# Designing a minibinder against a Bacillus HTH merR-type domain-containing protein

The target is an HTH merR-type domain-containing protein from Bacillus.

Target sequence: MTTGDVKKVTGLTERTIRYYSELNLITPKRNNIGQIHLSRKDLLDLIKILNLKIVGKNFKFIGSLNLNELSIKDTSLQLDEMYNDLECVLISLNHLENSNDEDSILNALKLAHVVNDKYMMKRGYL

Starting minibinder: MESPTELHRRFLRFRRRLAEAVAQGDRLPLREKRRIYREGRRLLREYRRRMAGPFSRRGGFPSPSESARFFRVLLEQLERIIRRSERR

Predicted starting complex, target first:
Amino acid sequence: MTTGDVKKVTGLTERTIRYYSELNLITPKRNNIGQIHLSRKDLLDLIKILNLKIVGKNFKFIGSLNLNELSIKDTSLQLDEMYNDLECVLISLNHLENSNDEDSILNALKLAHVVNDKYMMKRGYL
Amino acid sequence: MESPTELHRRFLRFRRRLAEAVAQGDRLPLREKRRIYREGRRLLREYRRRMAGPFSRRGGFPSPSESARFFRVLLEQLERIIRRSERR
Repeated sequence: MTTGDVKKVTGLTERTIRYYSELNLITPKRNNIGQIHLSRKDLLDLIKILNLKIVGKNFKFIGSLNLNELSIKDTSLQLDEMYNDLECVLISLNHLENSNDEDSILNALKLAHVVNDKYMMKRGYL
Repeated sequence: MESPTELHRRFLRFRRRLAEAVAQGDRLPLREKRRIYREGRRLLREYRRRMAGPFSRRGGFPSPSESARFFRVLLEQLERIIRRSERR
């Protein structure tokens, strides 16, 4: 399927797909007029790339991986941990609704800081 | 023998139990908090020992050191709650 077909169905832009190809994160075929065609494997690799980006991995790190040796399941373990991290933060915040003492506030603040440091700091947010 | 993935999932399930114990605070019996704390310490040692291997370095697997850091934070929070209860 072409990059135009993928954009129509998923919203993933042709510019983004070309950028990933230029970084050698995917290696799609080109047709006779230079259009990029995405195989089933290319689409699965895009999922792996996006899952790693969701959890804050940069392109240098992703580019160092052999995506052929990395399963969708491996990248979903990254999402599973992020989900568990957020769950722990939510549990601590729900506790604050019932008990707003200084220790409970500091505990919730610490968990939020650890999660922010882990996932968000490299994106330039304070 | 438990795989690294199975150990990691068990580790995350217990980490949730730690967060719940911290949130319950004084509503959770002291004996139960102590039991959870001791079990958590044993699991953290097992996790750190077993997750140092090549499987965890594949890059697609969650970072064991970051996962252990978060677990330790919860253990420390539970320990402070236990110590506070013991002074009463």

All structures and binding effects described here are computed predictions, not experimental measurements.

## L12H+S67N+V73D

Does L12H+S67N+V73D in the binder weaken or strengthen binding to the target?

Prediction: It greatly weakens the modelled binding.

In the starting binder, L12 in helix 1 rests against target E81 and N84. In helix 3, S67 hydrogen-bonds to target E81 and V73 touches target K110. The mutated binder cannot be placed reliably on the target. Making two hydrophobic contacts polar may be costly, but no single mutation can take the blame.

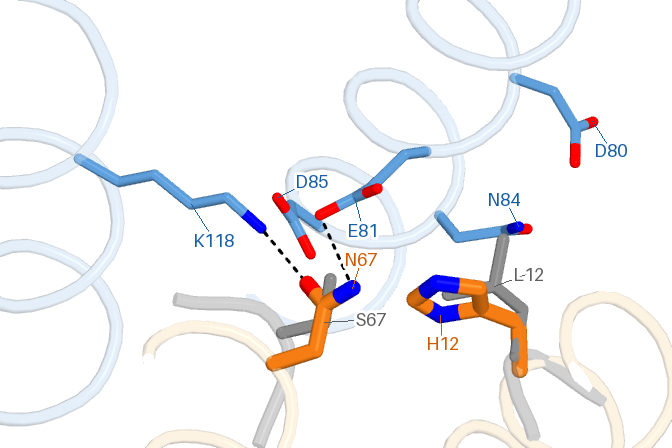
L12H and S67N near target E81 and N84, with old side chains in gray, new ones in orange and target residues in blue. Dashes in these pictures mark polar contacts in a single prediction; a bond that most other predictions lack is treated as absent in the text.

## P64L

Tighter or looser binding after P64L?

Prediction: Neither, really; computed binding is about the same.

Neither proline nor leucine at this helix 3 position makes a lasting contact with the target, which probably explains the indifference. Binder L12 picks up a contact with target D80, to no evident benefit. The starting sequence remains the best design so far.

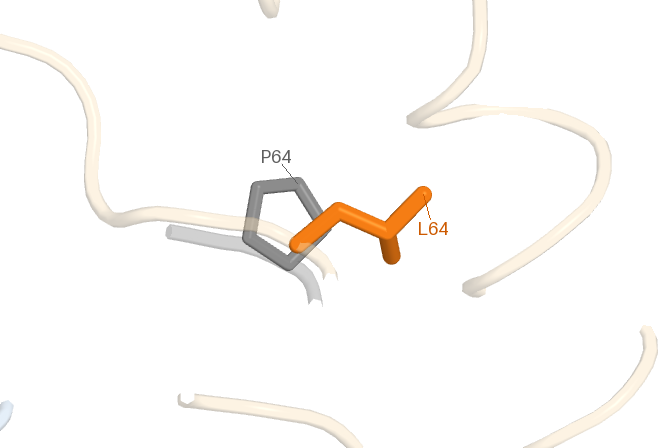
P64L, with no target residue near enough to be drawn.

## G59P+G60V+R69H

Would you keep the G59P+G60V+R69H candidate or drop it?

Prediction: Keep it; binding is expected to improve.

In the binder's loop, G59 only grazes the target, and G60 offers just a backbone hydrogen bond to target Q78. Now P59 lies against target F61 and L65, while V60 keeps that bond and reaches target L52, L70 and D74. The loop appears to gain a grip on a largely hydrophobic patch.

In helix 3, R69 forms a salt bridge with target D117 but sits near the like charge of target K110. H69 gives up both and merely brushes target V114. This candidate cannot apportion the credit, and all three mutations are carried forward.

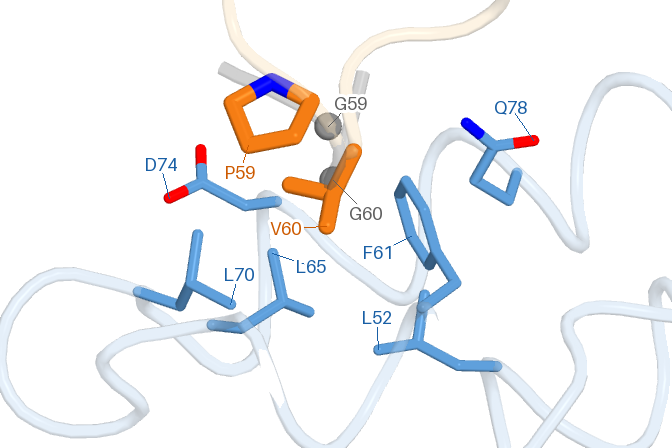
G60V and G59P with target L52, F61, L65, L70, D74 and Q78.

## L12Y

Does the L12Y candidate gain or lose affinity compared with the best design so far?

Prediction: It loses a great deal of predicted affinity.

Like leucine, tyrosine lies against target E81 and N84. It adds a hydrogen bond to E81 but lacks the backbone bond to N84. Nearby, binder R15 loses its salt bridge with target E81, and its hydrogen bond to target N84 shifts to that residue's backbone. The bulky ring may be disturbing its neighbour's polar network, so L12 stays.

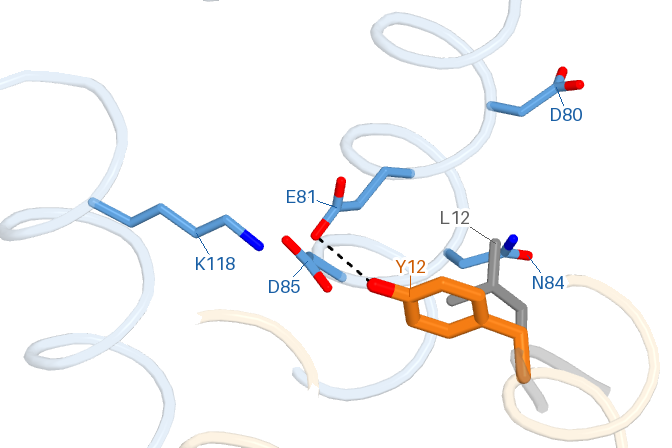
L12Y beside target D80, E81, N84 and D85.

## R15H+A19L+Q77H

Compared with the best design so far, can you tell whether R15H+A19L+Q77H has improved binding?

Prediction: No, modelled binding declines sharply.

Beforehand, binder R15 forms salt bridges with target E81 and D85, A19 nestles against target C88 and I91, and Q77 hydrogen-bonds to the backbone of target N107. Afterwards, no trustworthy arrangement of the complex emerges. Histidine lacks arginine's reach and dependable charge, and leucine may crowd alanine's space, but these effects cannot be separated.

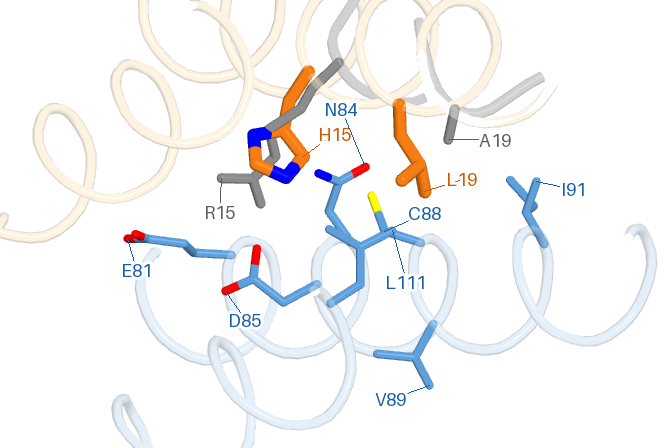
R15H and A19L near target E81, D85, C88 and I91.

## A23L

Does A23L weaken or strengthen binding?

Prediction: It weakens computed binding severely.

A23, in the binder's helix 1, sits against target H95 and makes a backbone hydrogen bond with it. With leucine here, the binder's position on the target becomes uncertain. There are no reliable new contacts to inspect, but a reasonable inference is that this close approach leaves room only for a small side chain.

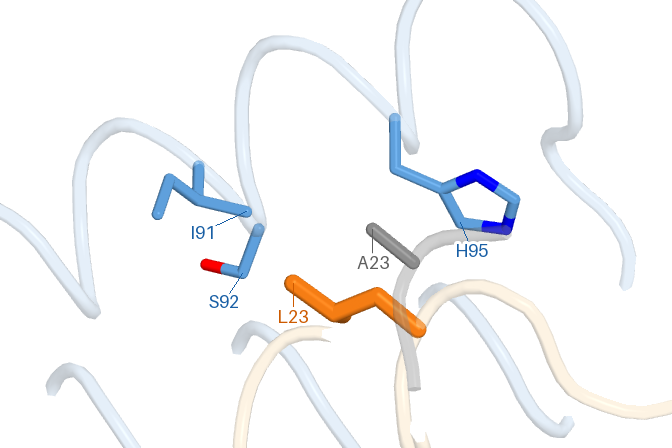
A23L with target I91, S92 and H95.

## F70L

Is binding tighter or looser after F70L?

Prediction: Tighter, as modelled.

In the best design so far, F70 in helix 3 touches target C88, L111, V114 and V115. Leucine retains C88 and V114, releases the other two and adds target D85. In the loop, binder V60 gains target L65, while binder F61 loses its backbone hydrogen bond to target Q78. A smaller hydrophobic side chain may let the helix settle more comfortably, though the contacts alone do not establish this. F70L is carried forward.

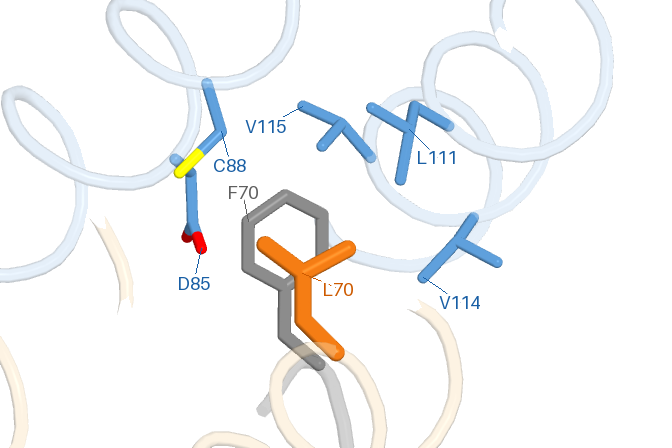
F70L among target D85, C88, L111, V114 and V115.

## L12H+A19R+Q77N

Would you keep or drop L12H+A19R+Q77N?

Prediction: Drop it; expected binding suffers badly.

The original binder residues span the interface: L12 meets target E81 and N84, A19 meets target C88 and I91, and Q77 meets target N107. The candidate has no dependable bound position. Arginine could be too large for position 19, and asparagine too short for glutamine's hydrogen bond. L12H appears in a second large loss, but again in company, so its own effect is unresolved.

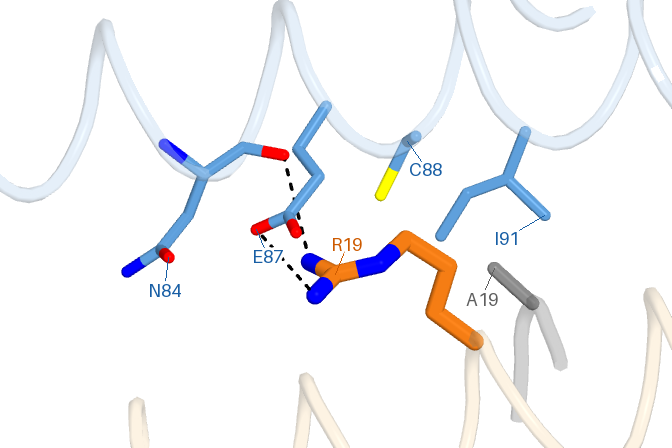
A19R near target N84, E87, C88 and I91.

## R80G

Does R80G gain or lose affinity against the best design so far?

Prediction: Neither; predicted affinity is roughly conserved.

R80 in helix 3 hydrogen-bonds to target N107, whereas glycine makes no persistent contact. That bond seems dispensable, perhaps because binder Q77 also engages N107. With nothing gained, R80 stays.

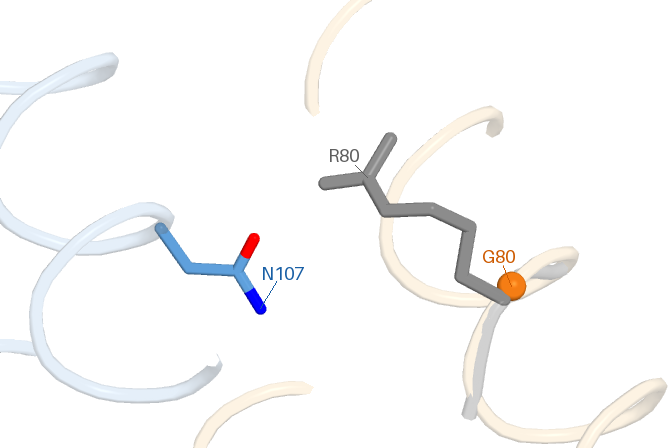
R80G beside target N107.

## Q77E

Can you tell whether Q77E improves on the binding of the best design so far?

Prediction: No, computed binding declines.

Binder Q77 lies against target N107 and hydrogen-bonds to its backbone. Glutamate instead forms a salt bridge with target K110. Binder R80 also loses its bond to N107 and ends up near the like charge of K110. Glutamine's amide can donate a hydrogen bond, which a carboxylate cannot, and the new charge pair apparently fails to repay the loss. Q77 stays.

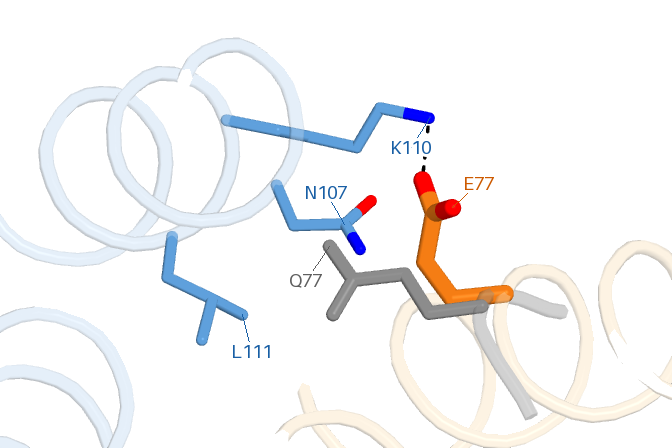
Q77E with target N107, K110 and L111.

## R27K

Does R27K weaken or strengthen binding?

Prediction: Neither; modelled binding holds about steady.

R27, in a binder loop, only skims target H95, and lysine has no consistent partner. Exchanging one positive side chain for another at the fringe of the interface plausibly changes little. The mutation is not adopted.

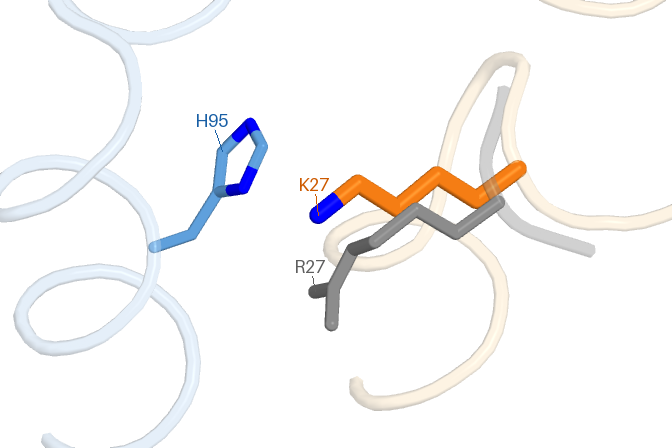
R27K near target H95.

## L70R

Tighter or looser binding after L70R in the binder?

Prediction: Looser binding is expected.

Leucine contacts target D85, C88 and V114. Arginine leaves C88, reaches target K118 and forms salt bridges with target E81 and D85. Binder E66 gains a salt bridge with K118 too, but binder V60 loses target L52 and binder H69 loses target V114. Burying a charge means stripping away its water, which may cost more here than the salt bridges return. Leucine stays.

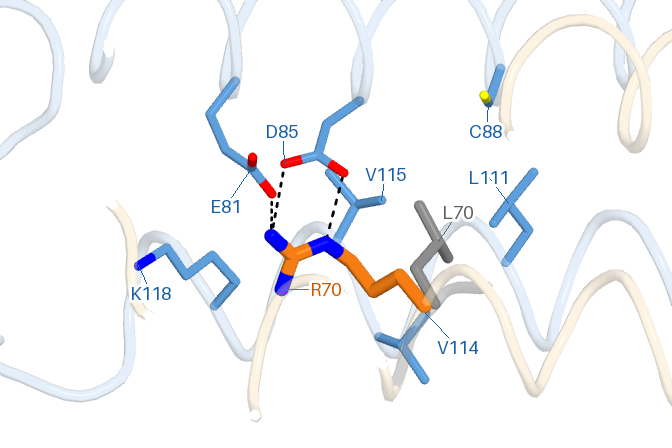
L70R among target E81, D85, C88, V114 and K118.

## R16Q+A19V+E20M

Would you keep R16Q+A19V+E20M or drop it?

Prediction: Drop it; predicted binding suffers.

In helix 1, R16Q reduces a salt bridge with target E87 to a hydrogen bond. V19 touches target C88 and I91, as alanine does, and M20 settles against I91, which E20 hardly reaches. Elsewhere, binder T5 loses target L77, L12 loses its backbone bond to target N84, and R15 loses its salt bridge with target E81. This suggests a shift of the helix, though any of the mutations could be responsible.

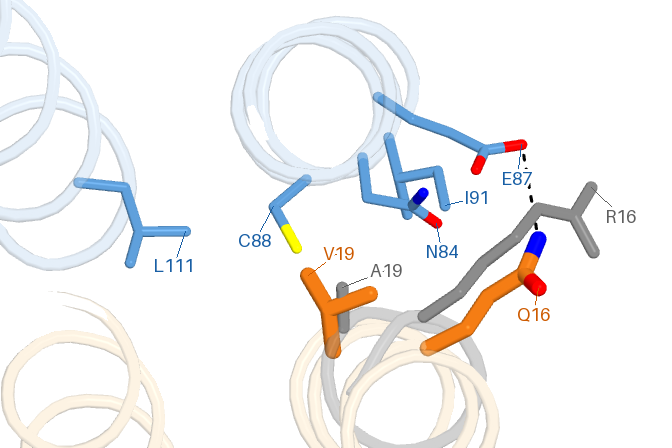
A19V and R16Q with target N84, E87, C88 and I91.

## V60R

Does V60R gain or lose affinity relative to the best design so far?

Prediction: It loses computed affinity.

Binder V60 nestles among target L52, L65, L70 and D74, with a backbone hydrogen bond to target Q78. Arginine holds none of these contacts. Its loop neighbours suffer as well: R58 loses its salt bridge with target D74, and P62 loses target L77. A long, charged side chain seems ill suited to this leucine-rich patch, and V60 stays.

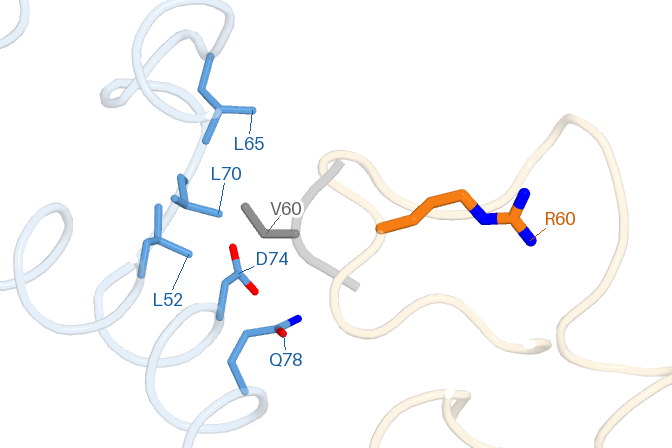
V60R near target L52, L65, L70, D74 and Q78.

## R58N

Compared with the best design so far, would you say R58N has improved binding?

Prediction: Yes, modelled binding improves.

In the binder's loop, R58 forms a salt bridge with target D74, whereas asparagine simply rests against it. Binder P59 trades target F61 for target L70, V60 picks up target F61, and R16 gains target I91. The shorter side chain may let the loop seat better on the hydrophobic patch, outweighing the lost charge pair. R58N is carried forward.

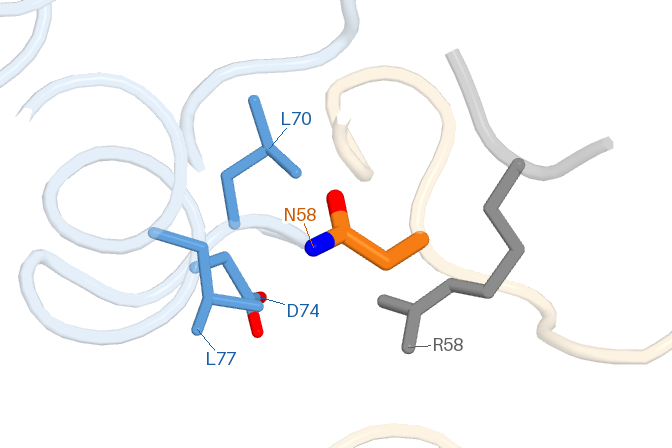
R58N with target L70, D74 and L77.

## V60G

Does V60G weaken or strengthen binding?

Prediction: It weakens the expected binding.

Binder V60 now touches target L52, F61, L65, L70, D74 and T75. Glycine keeps only the backbone bond to target Q78, and binder P59 loses target L70. New hydrogen bonds, from binder N58 to target D74 and from binder F61 to target Q78, do not make up the difference. This reversal isolates the valine and suggests that its side-chain packing matters in its own right. V60 stays.

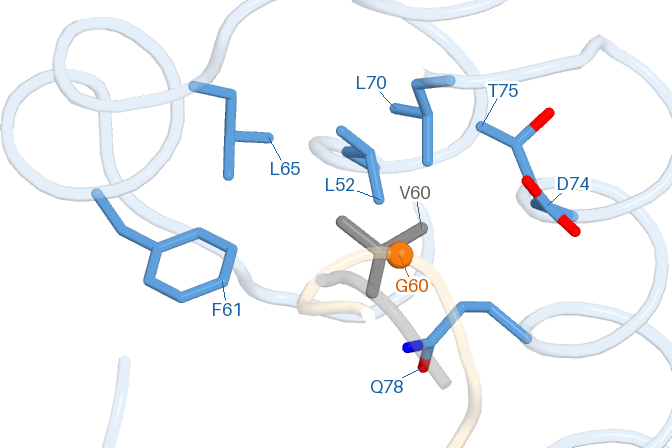
V60G among target L52, F61, L65, L70, D74, T75 and Q78.

## R58N+G59P+G60V+R69H+F70L

The best design overall carries these five mutations. It is predicted to bind far better than the starting minibinder, and its interface is modelled with confidence.

Final sequence: MESPTELHRRFLRFRRRLAEAVAQGDRLPLREKRRIYREGRRLLREYRRRMAGPFSRNPVFPSPSESAHLFRVLLEQLERIIRRSERR

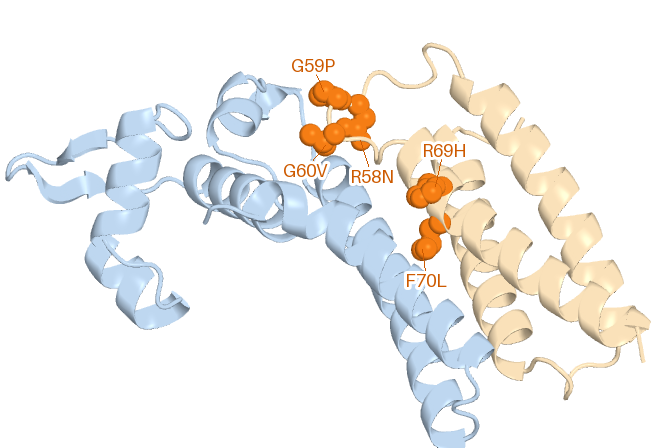
The whole final complex, with the target in pale blue, the binder in pale orange and side chains that differ from the start as orange spheres.

So what does this target want from a binder?

In the loop, the predictions favor a compact hydrophobic side chain at position 60, facing target L52, F61, L65 and L70. Valine beats both glycine and arginine. They also prefer asparagine to arginine at 58. P59 adds contacts with the same patch, although neither it nor H69 is tested alone.

In helix 1, they favor keeping leucine at 12, arginines at 15 and 16 opposite target E81, D85 and E87, and alanines at 19 and 23. Tyrosine at 12 and leucine at 23 are clear choices to avoid, while the evidence for 15, 16 and 19 comes only from combined mutations.

In helix 3, they favor a medium-sized hydrophobic residue, leucine, at 70 and a neutral amide, glutamine, at 77 facing target N107. Binder positions 64 and 80, like loop position 27, tolerate the mutations tried. Charges are best avoided at 60, 70 and 77: the one tried at each lowers predicted binding, even where it creates new salt bridges.